User: The target is an ABM domain-containing protein from Actinomycetes: MTEVLEITTFTLAKGLQAEDFVEANTDINEYLQRQPGFRWRRIVQRDDGTIVDIVAYDDLAHARAGAAGITGEMADSPVHAAIDHGTVDWQLTTVVQHVP
The starting binder is a nanobody, numbered sequentially along its chain: QVQLQESGGGLVQPGGSLRLSCAASGFTFSTSLMYWVRQAPEKGLEWVSVIGASGRFTYYADSVKGRFTVSRDNAKNTLYLQMNSLKPEDAAQYYCAKLIFLGPDSSANVRGQGTQVTVSS

A model of the two together, with the target as the first chain:
Amino acid sequence: MTEVLEITTFTLAKGLQAEDFVEANTDINEYLQRQPGFRWRRIVQRDDGTIVDIVAYDDLAHARAGAAGITGEMADSPVHAAIDHGTVDWQLTTVVQHVP
Amino acid sequence: QVQLQESGGGLVQPGGSLRLSCAASGFTFSTSLMYWVRQAPEKGLEWVSVIGASGRFTYYADSVKGRFTVSRDNAKNTLYLQMNSLKPEDAAQYYCAKLIFLGPDSSANVRGQGTQVTVSS
């Protein structure tokens, strides 16, 4: 199994700050903790305010399932109102080197 | 198995209104995040609106905010887009979409064949 990072990059909805996005994610964090293969999540912000949301899974199949549930099981999450959907870039990436 | 069919497009004058419908089958509509997107000739897909599963959470692109209203009837498995105060720049093929992953351009997302909206005097 090869670790996979789901990397979602976006601008916040107008008038919101990173703290608003973090607050909107309480239910998403609980959802992720229940997903097979979930390892960790880091939400970071670039100097220009862009959010990069990184979720680690133990393999590709688990990453795809976890990501699909964001738009399925979690379809009513307030997180969806915090995102400027026209700016979303979504990628699954395979870890080729890990240095602890 | 996921099938989406848009209807309600047509020709209207600037300032006119149209109501688009999207009939859904092959999945549990009432628990799905649903999107409206559009594509004008020689342009990429443009995100228009998103609505949460219950219909309580809606969000719109700045270009349509205040003029368009997204809604859903989960008992009829139908998504709607009420378009008011239509402008020439709103002319496009309109699609409803069930997003498997975030982002309107993902190849895993499902959308119908679309319905054409034409705005001309």
């Amino acid at each position: 199994m090869t670790e996979v990072l789901e990397i979602t990059t976006f601008t916040l909805a107008k008038g919101l700050q990173a703290e608003d996005f973090v607050e909107a994610n309480t239910d998403i964090n609980e959802y992720l903790q229940r997903q097979p293969g979930f390892r960790w999540r880091r939400i970071v912000q670039r100097d220009d305010g862009t959010i990069v949301d990184i979720v680690a899974y133990d393999d590709l199949a688990h990453a795809r399932a976890g990501a699909a549930g964001i738009t399925g099981e979690m379809a009513d999450s307030p997180v969806h109102a915090a995102i400027d959907h026209g700016t979303v870039d979504w990628q699954l990436t395979t870890v080729v080197q890990h240095v602890p | 198995q996921v099938q989406l069919q848009e209807s309600g497009g047509g020709l209207v004058q600037p300032g006119g209104s149209l109501r688009l419908s999207c009939a859904a089958s092959g999945f549990t509509f009432s628990t799905s995040l649903m999107y409206w997107v559009r594509q004008a000739p020689e342009k990429g897909l443009e995100w228009v609106s998103v609505i949460g599963a219950s219909g309580r959470f809606t969000y719109y692109a700045d270009s349509v905010k205040g003029r368009f209203t997204v809604s859903r009837d989960n008992a009829k498995n139908t998504l709607y887009l009420q378009m008011n105060s239509l402008k020439p720049e709103d002319a496009a093929q309109y699609y409803c979409a069930k997003l498997i992953f975030l982002g309107p351009d993902s190849s895993a997302n499902v959308r119908g064949q679309g319905t054409q909206v034409t705005v001309s005097s």

Reply: All structures and binding outcomes here are computed predictions, not experimental measurements.

User: What happens with L99Y and F101D in the binder's CDR3? L99 makes a backbone hydrogen bond with target T71, and F101 rests against target R64, A67, A68 and W90.

Reply: Predicted binding is greatly reduced, and the starting design remains the parent. The mutant has no reliable placement on the target, and this pair cannot separate the effects of its replacements.

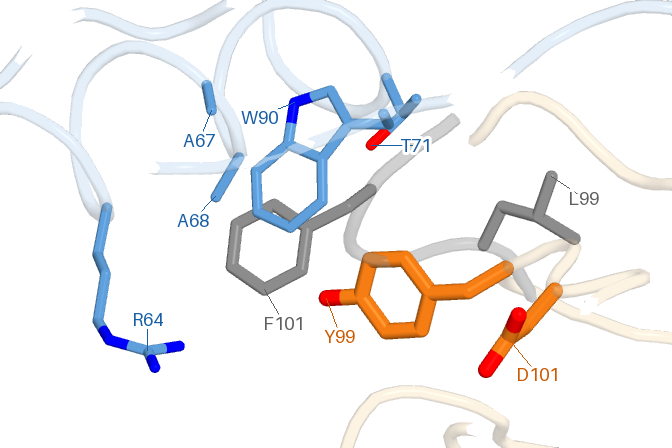
F101D and L99Y are overlaid on the parent's pose near target R64, A67, A68, T71 and W90, with old side chains gray, new ones orange and target residues blue. In every panel, a dashed line is a polar contact in that particular model; the discussion ignores those that don't recur across predictions.

User: What about L99Y with G52S? In CDR2, G52 only grazes target A75 and D76.

Reply: This mutant scores below the parent, and its pose is uncertain. Both replacements add bulk, but either could be responsible.

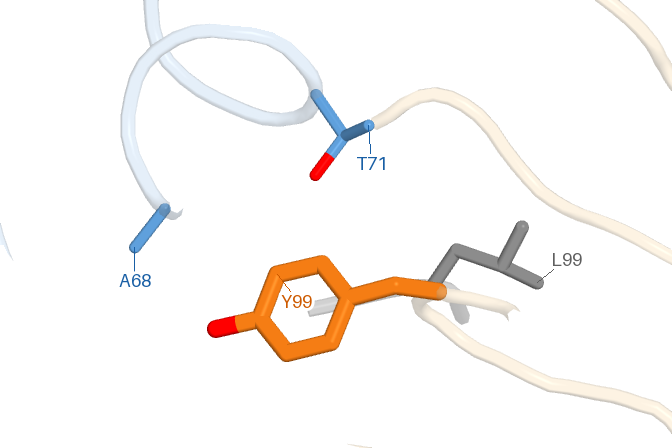
L99Y is shown with target A68 and T71.

User: And F101D alone, replacing the ring beside target W90?

Reply: It is predicted to be very harmful, with no dependable binding arrangement. In this parent, a short, charged aspartate probably cannot stand in for a ring covering the target's alanines and tryptophan.

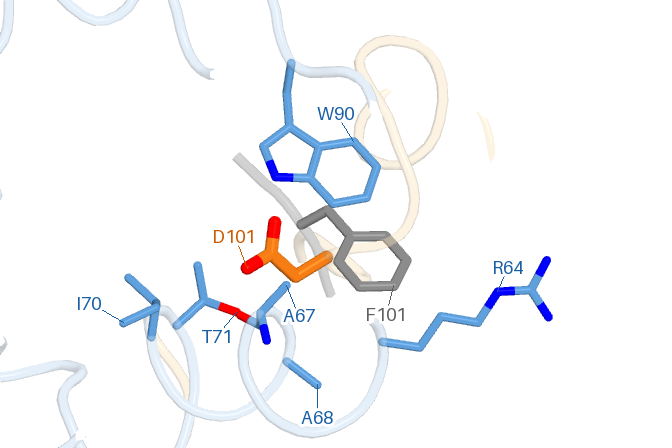
F101D is shown with target R64, A67, A68, I70, T71 and W90.

User: Suppose G52S, near target A75 and D76, accompanies F101D?

Reply: Computed binding goes down sharply, and no clear pose emerges. F101D alone is enough for such a loss, so the serine evidently offers no rescue.

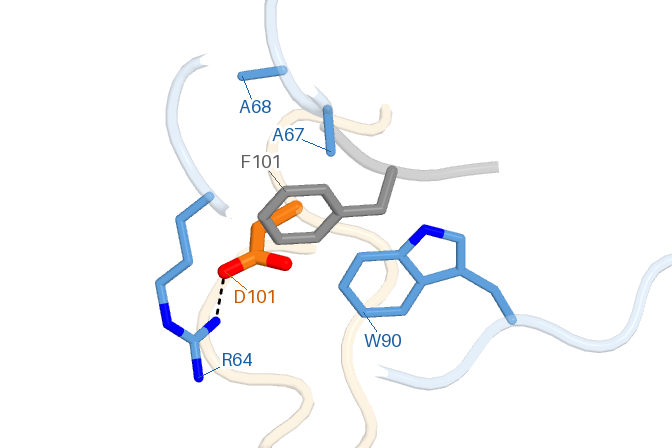
F101D appears beside target R64, A67, A68 and W90.

User: What does L99Y do by itself, at the backbone contact with target T71?

Reply: It gives a much poorer predicted binder that cannot be placed with confidence. Tyrosine has the same backbone groups as leucine, so the likely trouble is fitting its larger side chain.

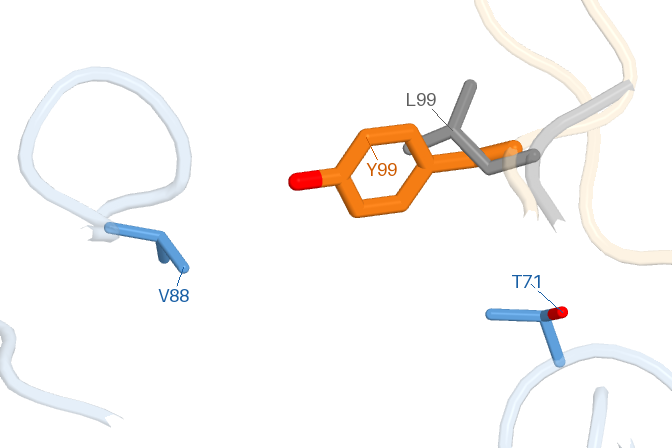
L99Y is shown near target T71 and V88.

User: How about Y35Q? Binder Y35 lies against target H85 and hydrogen-bonds to it.

Reply: The mutant scores far below the parent, with its position unresolved. Glutamine can form hydrogen bonds, but may be unable to satisfy them in the space the ring occupies.

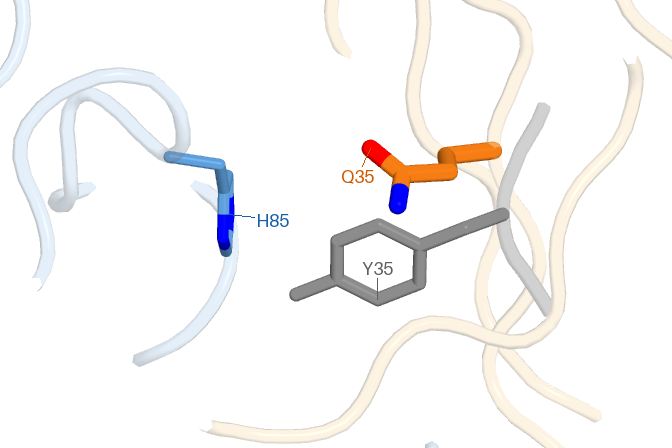
Y35Q is shown with target H85.

User: What if Y35G and F101D come together, removing the rings that meet target H85 and W90?

Reply: Predicted binding is greatly improved, and this mutant becomes the parent. G35 has no consistent target contact, and D101 only brushes target T71 and W90. Elsewhere, binder A53 gains a backbone-to-backbone hydrogen bond with target A75 and packs against A75 and D76. Binder L33 loses its backbone bond to target T71, while binder W47 and F57 lose contact with target G86 and D76, respectively.

Since F101D alone is predicted to be harmful, Y35G makes the difference in this background, though its effect alone is unknown. Removing both rings may let the nanobody settle differently, bringing A53 closer.

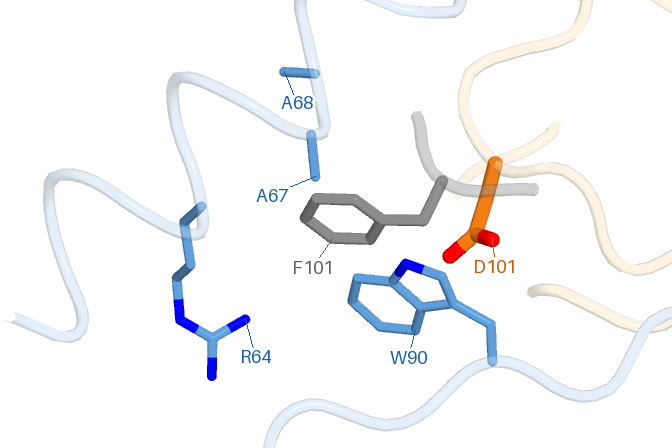
F101D is drawn with target R64, A67, A68 and W90.

User: From that parent, what do S54N and T58I do? Binder S54 has both backbone and side-chain hydrogen bonds to target D76, while T58 just reaches target A81.

Reply: Together they are predicted to be very harmful, leaving no trustworthy pose. Asparagine may be too long to reproduce serine's bonding, but T58I could also contribute.

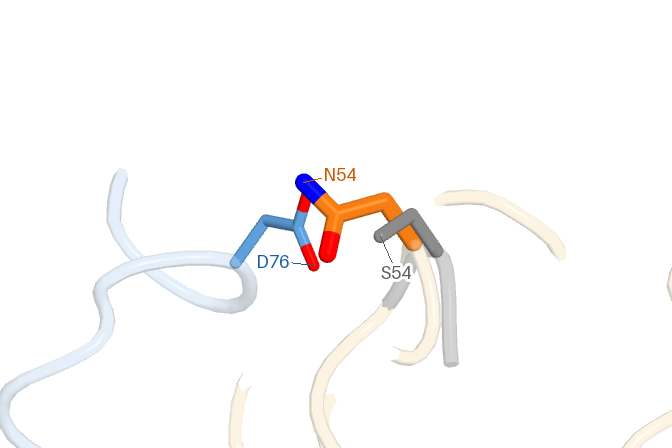
S54N is overlaid on the parent's pose beside target D76.

User: And L33S in CDR1? The leucine nestles against target T71, A75 and H80.

Reply: Computed binding goes down steeply, and the new contacts are uncertain. A small, polar serine probably leaves unfilled the space that leucine's hydrophobic side chain covers.

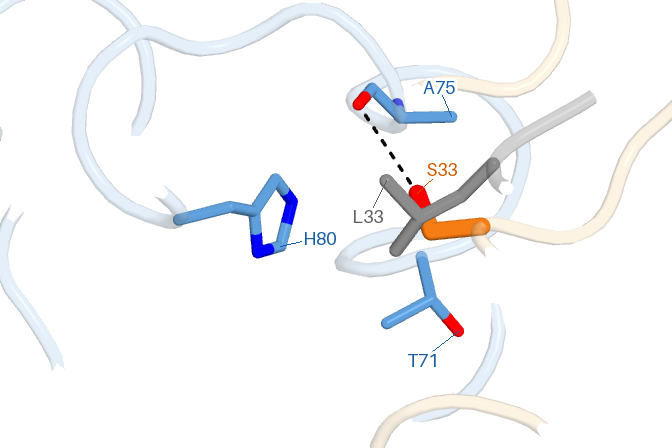
L33S is shown among target T71, A75 and H80.

User: What about S54D alone, at the serine that bonds to target D76?

Reply: This is a far poorer predicted binder, without a settled pose. Aspartate lacks serine's donor hydroxyl and would put a negative charge beside target D76, so lost bonding and repulsion are both plausible.

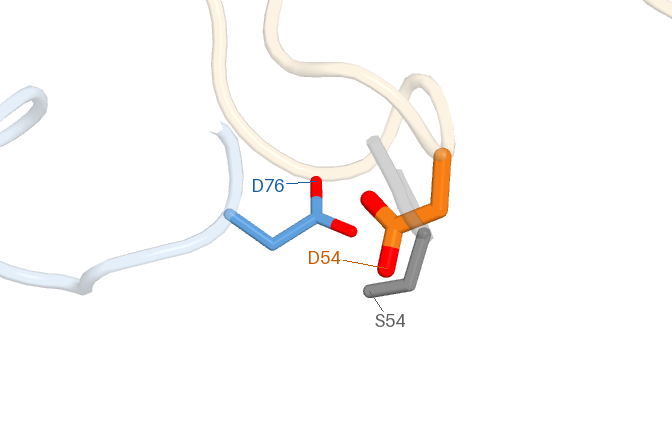
S54D is shown next to target D76.

User: How do L33I and L102H fare? Binder L33 contacts target T71, A75 and H80, and binder L102 contacts target T71 and V88.

Reply: Predicted binding is much reduced, and the placement is unreliable. Isoleucine branches closer to the backbone and histidine is more polar than leucine, so either might disturb the packing around target T71.

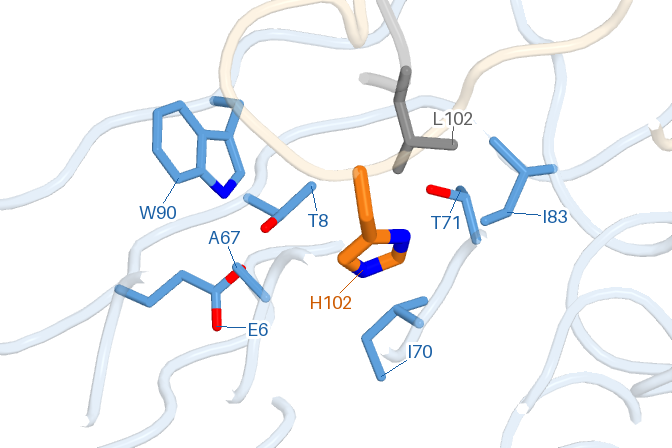
L102H is shown with target E6, T8, A67, I70, T71, I83 and W90.

User: And V50D with L99W? Binder V50 sits against target H85, while L99 now only skims target T71.

Reply: The pair scores far below the parent and yields no convincing pose. Burying a charge at position 50 could be costly, and tryptophan may crowd position 99, as suspected for tyrosine. Neither effect is isolated here.

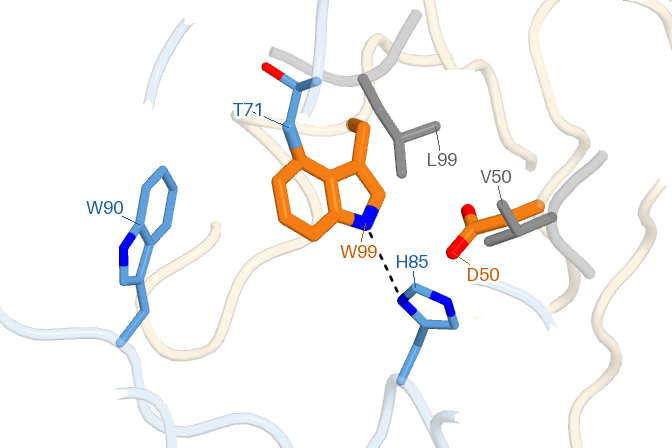
L99W and V50D are shown with target T71, H85 and W90.

User: What does G52A do, where the binder's glycine lightly touches target A75 and D76?

Reply: It is predicted to be helpful and joins Y35G and F101D in the parent. A52 packs against target D76, and binder F57 gains contact with target S77. The added methyl probably fills a small gap, and may steady the loop. Serine at this position appears only alongside other replacements, so it cannot be compared directly.

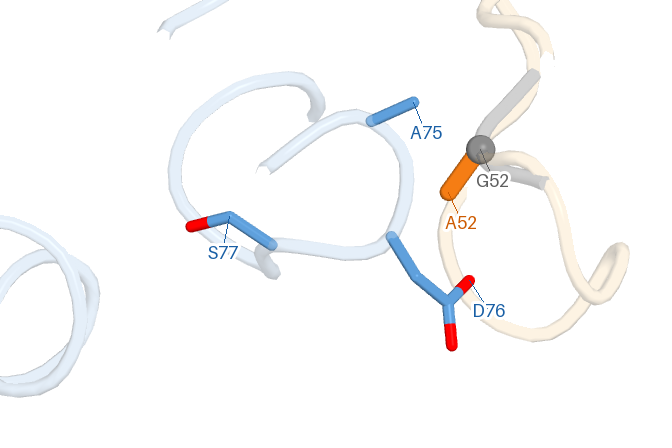
G52A is shown with target A75, D76 and S77.

User: What about D101S? Binder D101 has only a glancing contact with target T71.

Reply: Predicted binding is essentially unchanged, and the parent keeps D101. Serine touches target T71 just as lightly, which suggests that the aspartate's charge contributes little.

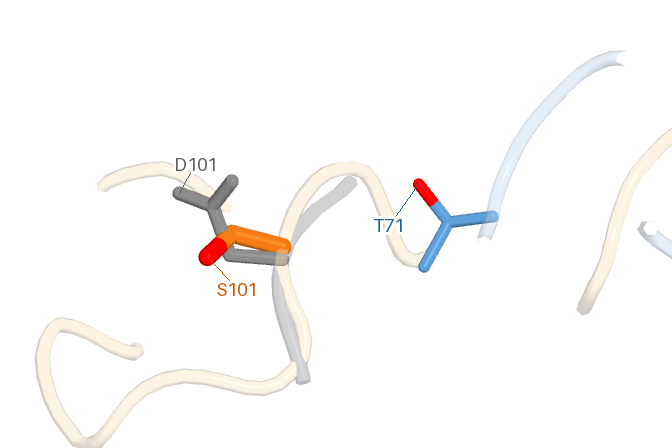
D101S is shown beside target T71.

User: How about T31L with F57E? Binder T31 grazes target G72 and A75, and binder F57 leans on target S77 and P78.

Reply: Computed binding goes down a long way. L31 keeps the same faint contacts, while E57 retains target P78 but loses S77. Trading a ring for a negative charge near target D76 seems the likelier cause, although T31L cannot be excluded.

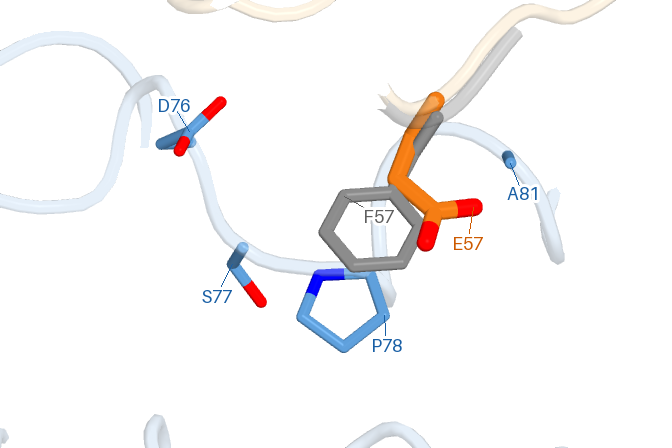
F57E is shown with target D76, S77, P78 and A81.

User: And G55Y, at a CDR2 glycine that scarcely contacts target D76?

Reply: It is predicted to be very harmful, with no well-defined pose. The slight original contact does not explain this. The loop may need glycine's backbone freedom, or may lack room for a ring.

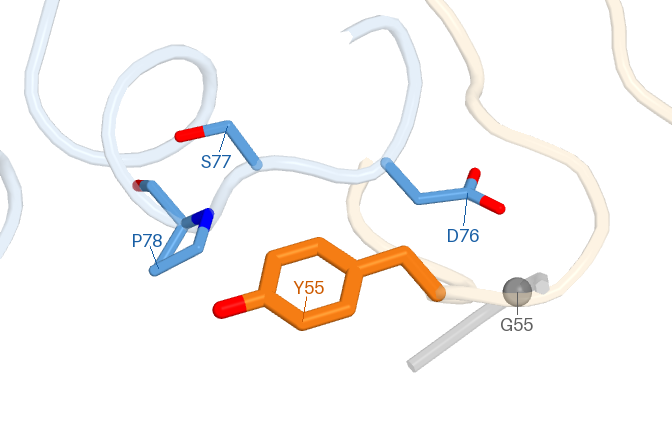
G55Y is shown near target D76, S77 and P78.

User: What does F57K do, replacing the ring against target S77 and P78?

Reply: The mutant is a much poorer predicted binder, and its contacts cannot be assigned reliably. With mutants of either charge at position 57 scoring below the parent, the broad nonpolar face of phenylalanine is probably what suits the target's proline.

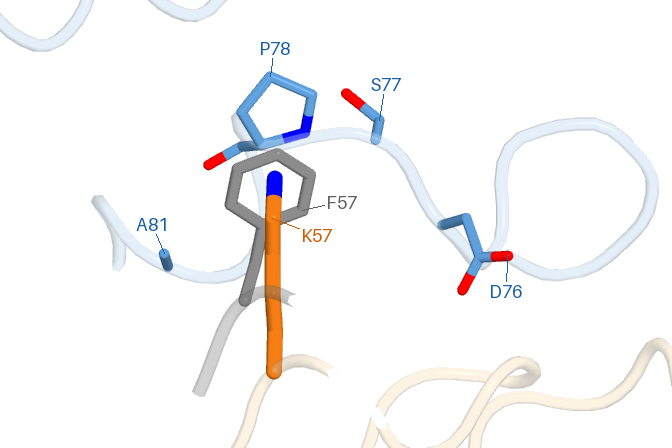
F57K is shown with target D76, S77, P78 and A81.

User: Which design comes out best overall?

Reply: The design carrying Y35G, G52A and F101D scores far above the start and has a confidently predicted interface: QVQLQESGGGLVQPGGSLRLSCAASGFTFSTSLMGWVRQAPEKGLEWVSVIAASGRFTYYADSVKGRFTVSRDNAKNTLYLQMNSLKPEDAAQYYCAKLIDLGPDSSANVRGQGTQVTVSS

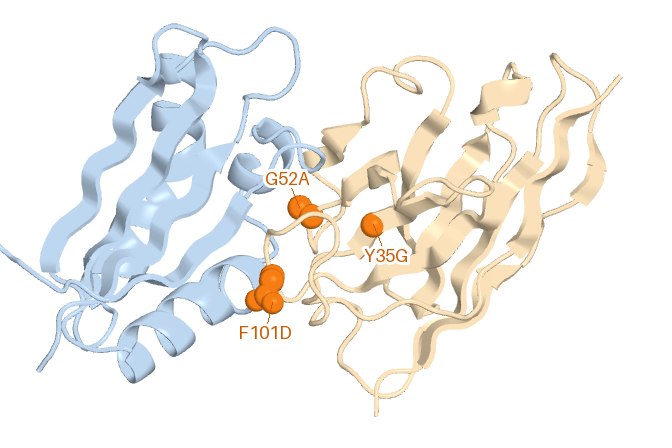
The whole final complex is shown with the target pale blue, the binder pale orange and side chains that differ from the start as orange spheres.

User: What does this target want from a binder?

Reply: The predictions favor a CDR2 fitted closely around target A75 and D76. Binder A52 and A53 supply small packing side chains, A53 and S54 supply hydrogen bonds, and R56 forms a salt bridge with target D76. Next to them, glycine suits position 55, and an aromatic F57 covers target S77 and P78.

They also favor leucine at binder position 33, against target T71, A75 and H80. Target T71 is further held by a backbone bond from binder I100 and packing from L102. Binder W47, V50 and Y59 surround target H85, with Y59 also hydrogen-bonding to target D84. The roles of W47, A53, R56, Y59 and I100 rest on modelled contacts alone.

The predictions argue against aspartate at binder position 54, charge at 57, serine at 33 and large rings at 55 or 99. Positions 35 and 101 are best judged together: losing F101 is predicted to be harmful with Y35 present, yet with G35, either aspartate or serine serves at 101.